The target is an HPr family phosphocarrier protein.

Target sequence: MKISSDGCGRIAREFYLQNKRGLHLRLAGEIAKVATRYNAEVKLVAGGHAADAKSALALLTLAATPGSRLVLVGEGQQASEAVNFLVEFITSQDRES

Starting minibinder sequence: PSFLANLFDLSPDEMARIKGYSPEMDANIKRFLIEHPKAAEEIFARFLAVDRDESEEGKAQRAEIVEEMLALVPANA

This is the structural model for those sequences.
């Protein structure tokens, strides 16, 4: 599968989950709420498993721990906007340890 | 940290209040989330309504909600 950072409506950005509390219910809910605002498919990938970023339940089943390597993958008209905002949003949450 | 503690971002004090949990249940809890999404969403909504209350009452309410979820999850299934 081809994944690119620009162009054809597909984007992927790798980042690390620095939030010491992990991908918990409140964070997953915020991610889903934000992702739903964009006209794009968005998936969060951890450990080879992909979850629909618009579903808090799906995100929680990833069970991503602190320090996990994550990839946000977007496809569609607003894929770049969604992925870039979500990466910044998730990484900003690590200010509270 | 246990899957349950991470899922709800529970403090050690809150975890100590929760009855009926064992680490053996983690796989069944995860399966419950997948197989019963409407029930899980109801639990989550109730939890989030009180997730910022740092009083003893808030901690007790969160523990009670988590225990209600655990009652829906088969033990050692």
């Amino acid at each position: 599968m081809k994944i690119s950072s620009d162009g054809c409506g597909r984007i992927a950005r790798e980042f690390y989950l620095q939030n010491k509390r992990g991908l918990h219910l409140r964070l997953a809910g915020e991610i889903a709420k934000v992702a739903t605002r964009y006209n794009a498919e968005v998936k969060l990938v951890a450990g080879g498993h992909a979850a629909d970023a618009k579903s808090a339940l799906a995100l929680l089943t990833l069970a991503a721990t602190p320090g996990s390597r994550l990839v946000l993958v977007g496809e569609g008209q607003q894929a770049s906007e969604a992925v870039n905002f979500l990466v910044e949003f998730i990484t900003s949450q690590d200010r509270e340890s | 940290p246990s899957f349950l503690a991470n899922l709800f971002d529970l403090s050690p004090d809150e975890m100590a209040r929760i009855k009926g949990y064992s680490p053996e249940m983690d796989a069944n809890i995860k399966r419950f989330l997948i197989e019963h999404p409407k029930a899980a969403e109801e639990i989550f909504a109730r939890f989030l309504a009180v997730d910022r209350d740092e009083s003893e009452e808030g901690k007790a309410q969160r523990a009670e909600i988590v225990e209600e979820m655990l009652a829906l999850v088969p033990a050692n299934a």

All structures and binding effects described here are computed, and none has been measured.

## Mutant 1: Asp9 to Lys, Arg52 to Leu

Both replacements lie in binder loops. Asp9 rests against target Arg21 and His24 and forms a salt bridge with the former, while binder Arg52 sits near the like charge of target Arg26. The pair is predicted to be deleterious, and the starting design is retained. The mutant cannot be placed reliably on the target, so its contacts are unknown. A lysine could be repelled by target Arg21, but its effect cannot be separated from the loss of binder Arg52.

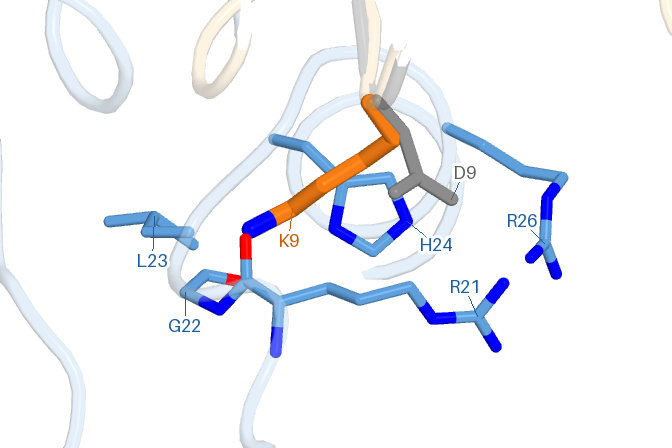
Asp9 to Lys, overlaid on the earlier design's pose, with the old side chain in gray, the new one in orange and target residues, including Arg21, His24 and Arg26, in blue. In every panel, a dashed line is a polar contact in that particular model; the text goes by what most predictions agree on, which may be fewer bonds.

## Mutant 2: Leu33 to Lys, Phe44 to Gly

Leu33, in binder helix 3, only grazes target Leu57, whereas Phe44, in binder helix 4, lies across target Leu25, Leu57 and Leu60. Predicted affinity falls, and neither replacement is kept. No dependable binding geometry emerges. Glycine removes a large nonpolar side chain and tends to weaken helices, and lysine brings a charge toward the target's leucines, so either could be responsible.

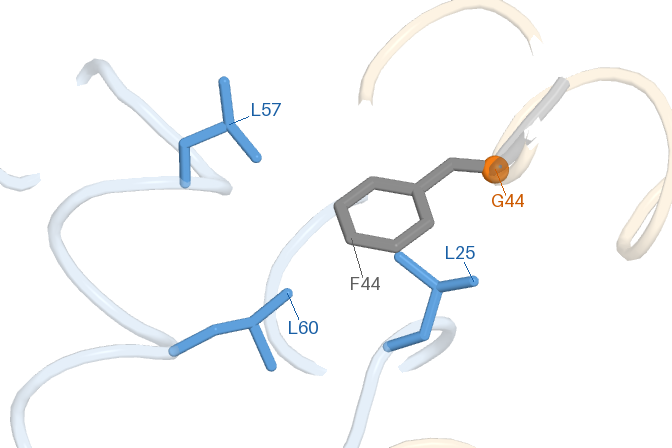
Phe44 to Gly, overlaid on the earlier design's pose, with target Leu25, Leu57 and Leu60.

## Mutant 3: Leu48 to Tyr

Leu48, in binder helix 4, contacts target Leu25 and Arg26. This single replacement is predicted to be deleterious and is discarded. The position of the mutant on the target is uncertain, but one possibility is that the long, rigid tyrosine side chain does not fit the space that leucine occupies.

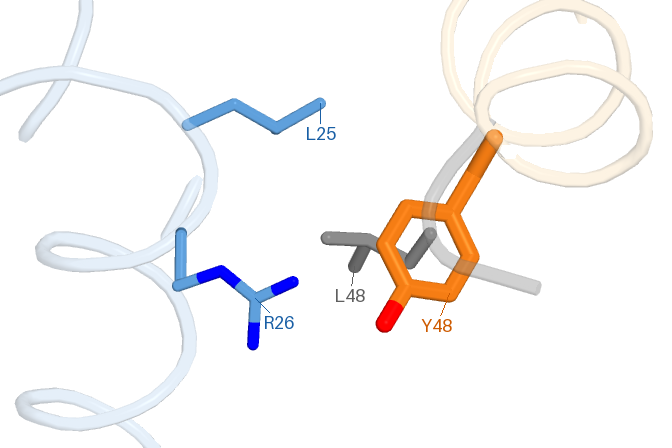
Leu48 to Tyr beside target Leu25 and Arg26.

## Mutant 4: Ala40 to Thr

Ala40, in binder helix 4, makes only marginal contact with target Leu57. The replacement is predicted to be neutral, leaving the starting design as the best design so far. The larger threonine does settle against target Leu57, but the added contact appears too minor to matter here.

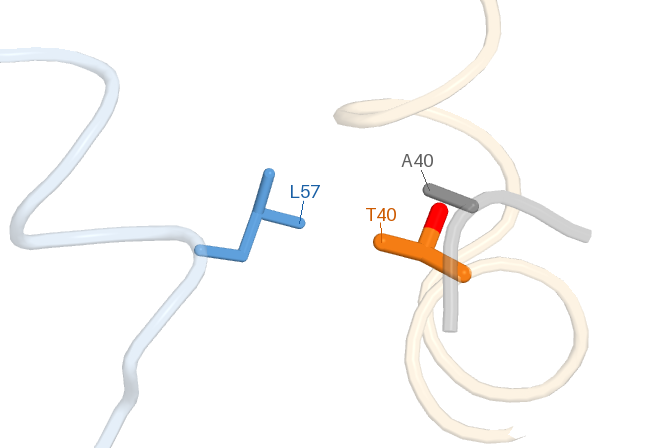
Ala40 to Thr beside target Leu57.

## Mutant 5: Phe44 to Ile

This replacement exchanges the binder ring that spans target Leu25, Leu57 and Leu60 for a smaller, branched side chain. Predicted affinity is essentially unchanged, and phenylalanine stays. Isoleucine still meets target Leu25 and Leu57 but no longer Leu60, and binder Ala40 now engages target Leu57. The new packing nearby may offset the shorter reach.

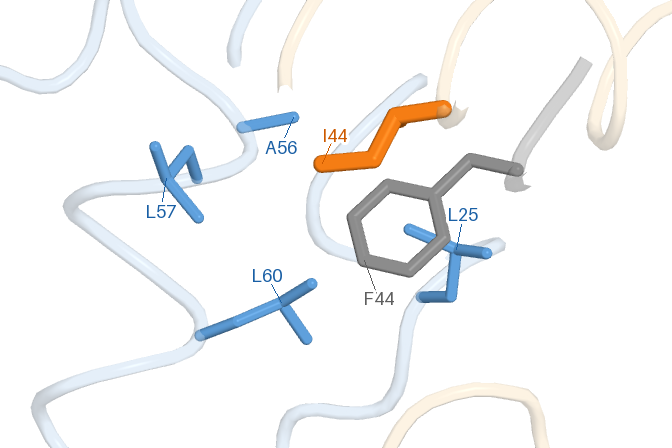
Phe44 to Ile with target Leu25, Ala56, Leu57 and Leu60.

## Mutant 6: Asn6 to Ile, Glu41 to Lys

Asn6, in binder helix 1, brushes target Arg21 and His24, and Glu41, in binder helix 4, scarcely reaches target Leu57. Predicted affinity rises sharply, and this mutant becomes the best design so far. Binder Ile6 now rests on target Thr65, and binder Lys41 lies against target Leu57. Both positions plausibly gain nonpolar contact, one through the branched isoleucine and the other through the methylene chain of lysine. Their separate contributions are not resolved.

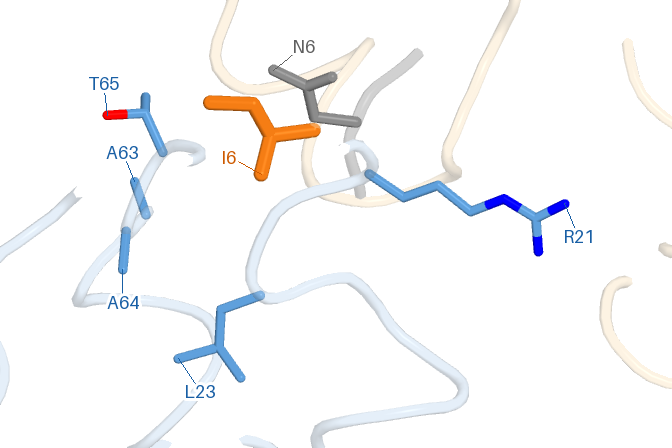
Asn6 to Ile with target Arg21, Leu23, Ala63, Ala64 and Thr65.

## Mutant 7: Ile6 to Val, Asp9 to Trp

Binder Ile6 contacts target Thr65, and binder Asp9 touches target His24 while pairing with Arg21. The combination is predicted to be strongly deleterious and is not carried forward. The valine meets target Ala63 instead of Thr65, and the tryptophan lies against target Lys20 and Arg21, without the salt bridge or the His24 contact. Reduced reach at position 6, excess bulk at position 9, or both may account for the loss.

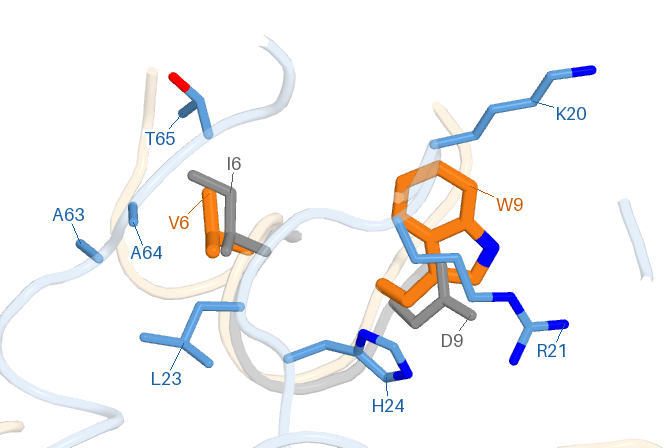
Ile6 to Val and Asp9 to Trp, with target residues including Lys20, Arg21, His24, Ala63 and Thr65.

## Mutant 8: Asp9 to Ala

Here binder Asp9 is replaced alone, removing the carboxylate that pairs with target Arg21 next to His24. The replacement is predicted to be beneficial and joins Ile6 and Lys41 in the best design so far. Alanine preserves contact with both target residues and makes a backbone hydrogen bond to Arg21. An exposed salt bridge often barely repays the cost of stripping water from its charges, and a small side chain may let the loop sit more comfortably.

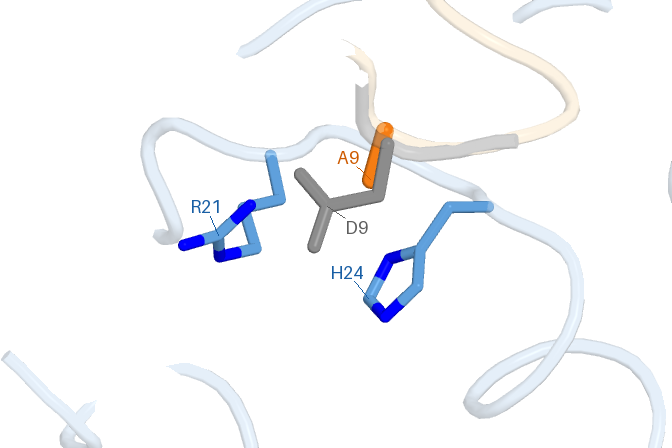
Asp9 to Ala beside target Arg21 and His24.

## Mutant 9: Leu48 to Met, Arg52 to Asp

Binder Leu48 sits against target Leu25 and Arg26, and binder Arg52 places its positive charge near that same arginine. With both replaced, predicted affinity falls, so mutant 8 remains the best design so far. Methionine keeps the partners of leucine, but aspartate hardly reaches target Arg26 and forms no salt bridge. Binder Phe47 also loses contact with target Leu25. The pair seems to disturb local packing without gaining a charge pair in return.

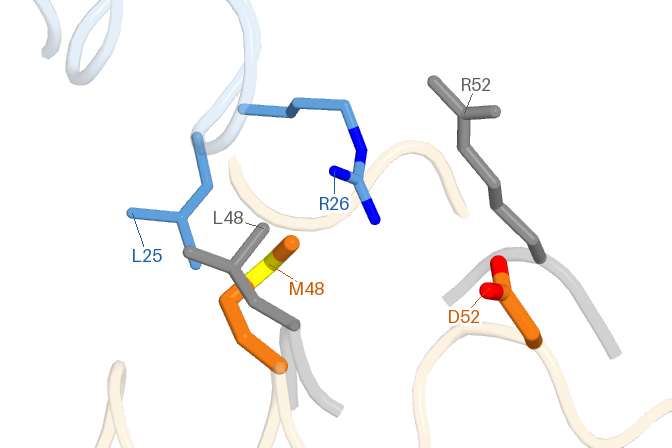
Leu48 to Met and Arg52 to Asp, with target Leu25 and Arg26.

## Mutant 10: Leu48 to Gln, Arg52 to Tyr

The same binder positions change again: the leucine on target Leu25 and Arg26 becomes polar, and the arginine near target Arg26 becomes aromatic. Predicted affinity falls steeply, and both replacements are dropped. Glutamine retains only target Leu25, and tyrosine finds no lasting partner. Binder Phe8 and Phe47 both disengage from target Leu25, which suggests that the nonpolar cluster around it loosens, perhaps because it accommodates an amide poorly.

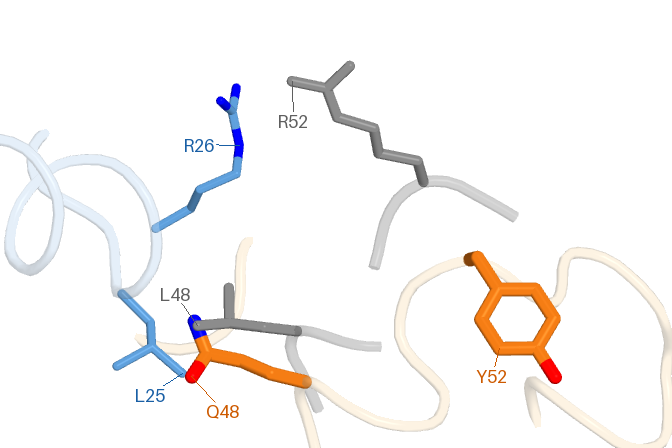
Leu48 to Gln and Arg52 to Tyr, with target Leu25 and Arg26.

## Mutant 11: Ala40 to Thr, Ala49 to Glu

Both alanines belong to binder helix 4, where Ala40 skims target Leu57 and Ala49 has no persistent contact with the target. The pair is predicted to be beneficial, making this mutant the best design so far. Neither new side chain touches the target consistently, so their own contacts do not explain the gain. Elsewhere, binder Leu33 and Ile34 close onto target Leu57, while binder Phe3 leaves target Ala63, which may reflect a small shift of the helices. Ala40 to Thr alone is predicted to be neutral in mutant 4, but the background differs, so the gain cannot be assigned to Glu49.

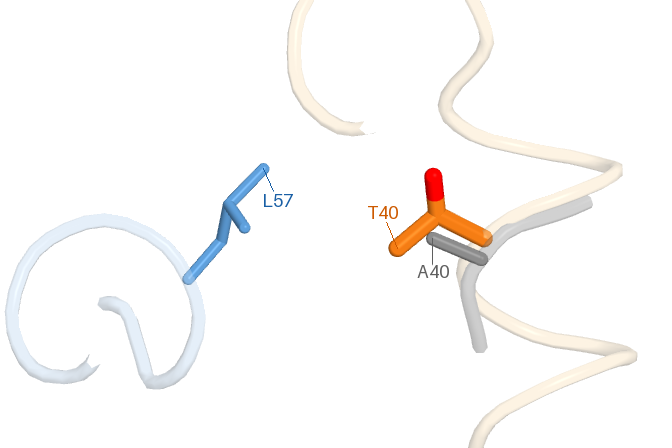
Ala40 to Thr with target Leu57.

## Mutant 12: Phe44 to Ala

The binder ring that covers target Leu25, Leu57 and Leu60 is cut back to a methyl group. This is predicted to be deleterious relative to mutant 11, and Phe44 is retained. Alanine reaches only target Leu25, and binder Leu33 comes away from target Leu57. Binder Phe3 and Ile34 gain contacts with target Ala63 and Thr61, respectively, but these apparently do not make up for the uncovered leucines.

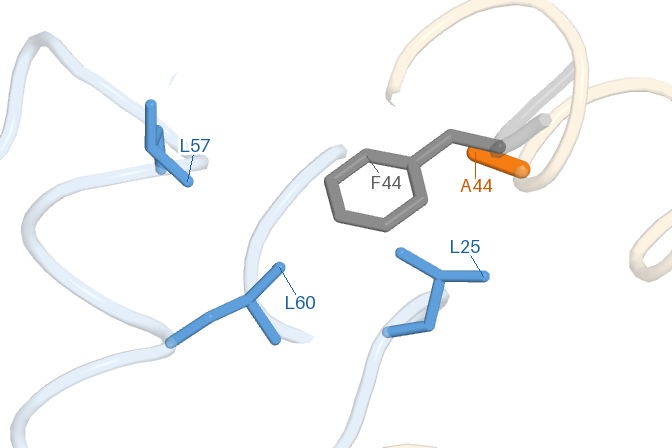
Phe44 to Ala with target Leu25, Leu57 and Leu60.

## Mutant 13: Arg52 to Asp

In the best design so far, binder Arg52 lies directly against target Arg26 despite their shared positive charge. Predicted affinity falls when the binder's charge is reversed, and the arginine stays. Aspartate makes no sustained contact with the target and is probably too short to exploit the opposite charge. Arginines can associate through their aliphatic stems or stacked guanidinium groups, and such contact may outweigh the repulsion here.

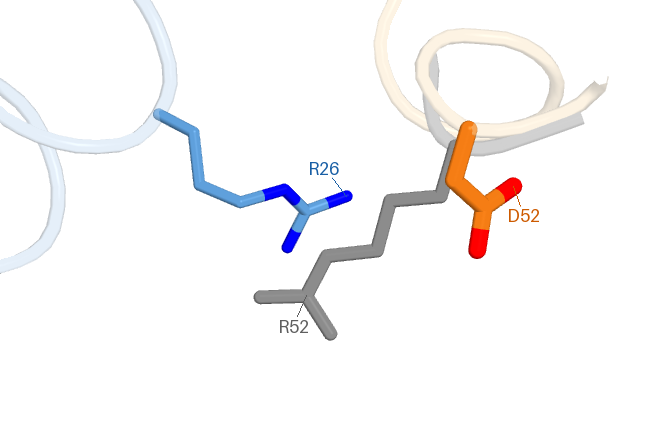
Arg52 to Asp with target Arg26.

## Mutant 14: Glu54 to Ser

Glu54, in a binder loop, forms a salt bridge with target Arg21 in the best design so far. Its replacement is predicted to be neutral and is not adopted. Serine has no stable partner on the target, so the salt bridge appears to contribute little, as is common for charge pairs between flexible loops.

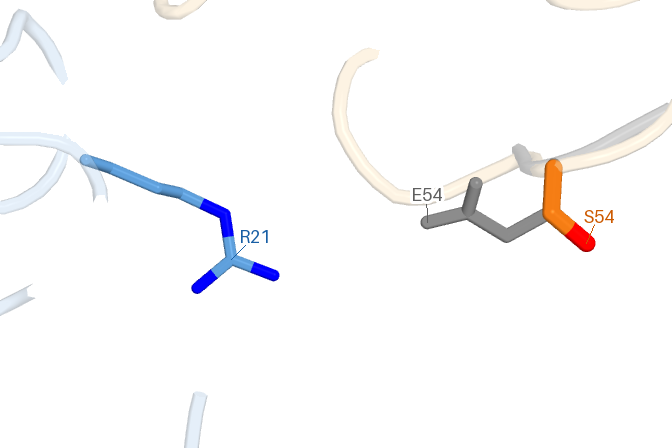
Glu54 to Ser with target Arg21.

## Mutant 15: Ile6 to Arg, Ile34 to Leu

Binder Ile6 now rests on both Ala63 and Thr65 of the target, and Ile34, in binder helix 3, contacts target Leu57. A large fall in predicted affinity follows, and the mutant is set aside. Arginine only brushes target His24, Ala63 and Thr65, whereas leucine keeps target Leu57 and adds Thr61. Loss of compact nonpolar packing at position 6 is the likelier cause, although neither replacement is tested alone.

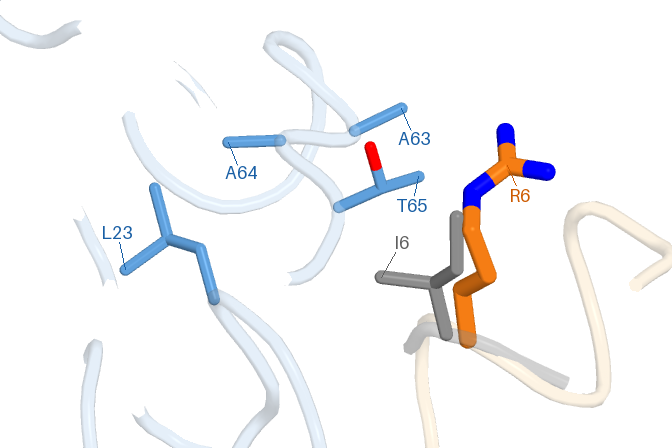
Ile6 to Arg with target Leu23, Ala63, Ala64 and Thr65.

## Mutant 16: Leu48 to Ile, Arg52 to Trp

Binder Leu48 contacts target Leu25 and Arg26 and makes a backbone hydrogen bond to the latter, which binder Arg52 also touches. Together the replacements are predicted to be deleterious, and neither is kept. Isoleucine meets both target residues but lacks the hydrogen bond, and tryptophan does not settle on the target. A weaker hold on target Arg26, from either position, is a plausible explanation.

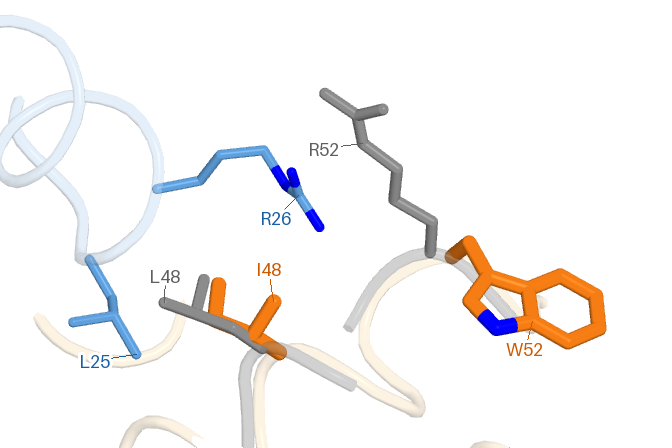
Leu48 to Ile and Arg52 to Trp, with target Leu25 and Arg26.

## Mutant 17: Ala9 to Asp

Binder Ala9, which lies against target Arg21 and His24, reverts to the starting residue. Predicted affinity falls, so alanine is retained. Aspartate keeps both contacts and restores the salt bridge to target Arg21. The result agrees with mutant 8 and suggests that accommodating the carboxylate costs more than the charge pair returns.

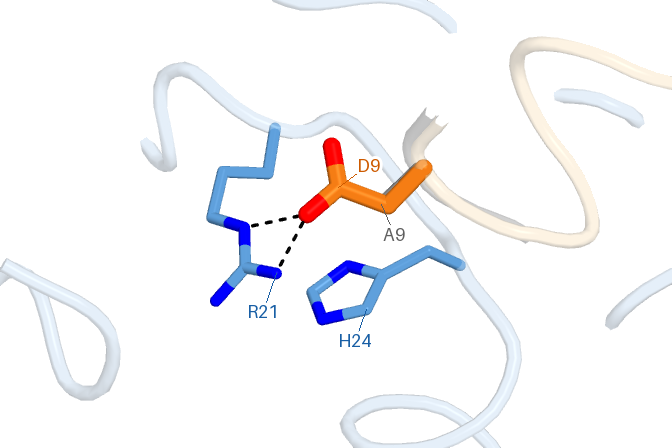
Ala9 to Asp beside target Arg21 and His24.

## Mutant 18: Phe44 to Leu

Leucine takes the place of the binder phenylalanine that bridges target Leu25, Leu57 and Leu60. The replacement is predicted to be strongly deleterious and is rejected. The new side chain contacts only target Leu25, and binder Leu33 loses target Leu57. Coverage of target Leu57 may be important, since isoleucine preserves it, in an earlier background, while alanine and leucine do not. The contacts do not explain why leucine fares worse than alanine, although the alanine mutant does gain contacts elsewhere.

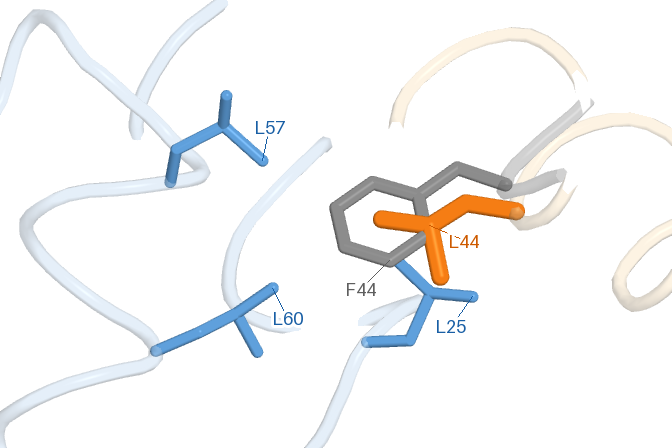
Phe44 to Leu with target Leu25, Leu57 and Leu60.

## Mutant 19: Ile6 to Met

Binder Ile6, seated on target Ala63 and Thr65, is exchanged for a longer, unbranched nonpolar residue. Predicted affinity falls, and isoleucine stays. Methionine holds target Ala63 but not Thr65, and binder Leu33 again parts from target Leu57. Nonpolar character alone seems insufficient, and the stiffer, branched isoleucine probably fits this target loop better.

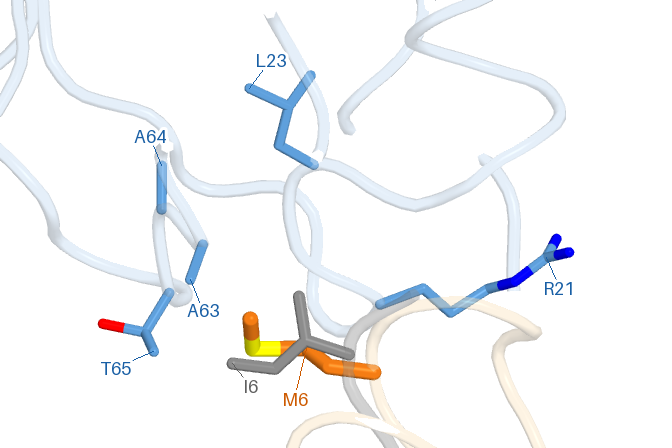
Ile6 to Met with target Arg21, Leu23, Ala63, Ala64 and Thr65.

## Final design and target preferences

The best design overall is mutant 11, whose predicted affinity is far above that of the starting design and whose interface is modelled with confidence. It carries Asn6 to Ile, Asp9 to Ala, Ala40 to Thr, Glu41 to Lys and Ala49 to Glu.

Final sequence: PSFLAILFALSPDEMARIKGYSPEMDANIKRFLIEHPKATKEIFARFLEVDRDESEEGKAQRAEIVEEMLALVPANA

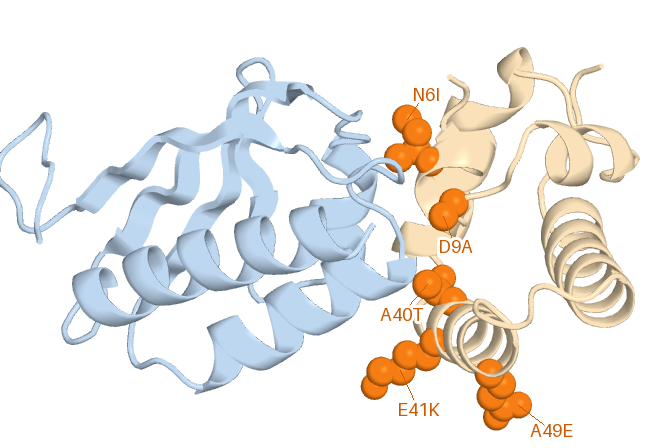
The whole final complex, with the target in pale blue, the binder in pale orange and the side chains that differ from the start as orange spheres.

The predictions favor a binder that covers target Leu25, Leu57 and Leu60 with closely fitting nonpolar side chains. Binder Phe44 spans all three, and only isoleucine substitutes for it without predicted loss. Binder Phe8, Phe47 and Leu48 surround target Leu25, and binder Leu33 and Ile34 meet target Leu57. Binder Leu7 contacts target Leu60 and forms a backbone-to-backbone hydrogen bond with target Leu25. The roles of binder Leu7, Phe8 and Phe47 rest on the modelled structure alone, since none is varied.

Around this patch, the predictions favor isoleucine at binder position 6, against target Ala63 and Thr65, and a small, uncharged alanine at position 9, against target Arg21 and His24. Near target Arg26, they favor keeping binder Leu48 and Arg52, alongside the untested salt bridge from binder Asp51. Binder Thr40, Lys41 and Glu49 enter through paired replacements, so their individual value is uncertain.

The predictions argue against alanine or leucine at position 44 and methionine at position 6. They also disfavor every mutant that replaces binder Leu48, although only tyrosine is tested alone. Adding an acidic residue simply because a target arginine is near is best avoided: aspartate is predicted to be deleterious at both positions 9 and 52, and the salt bridge from binder Glu54 appears dispensable. On this surface, predicted affinity follows side-chain fit more closely than charge pairing.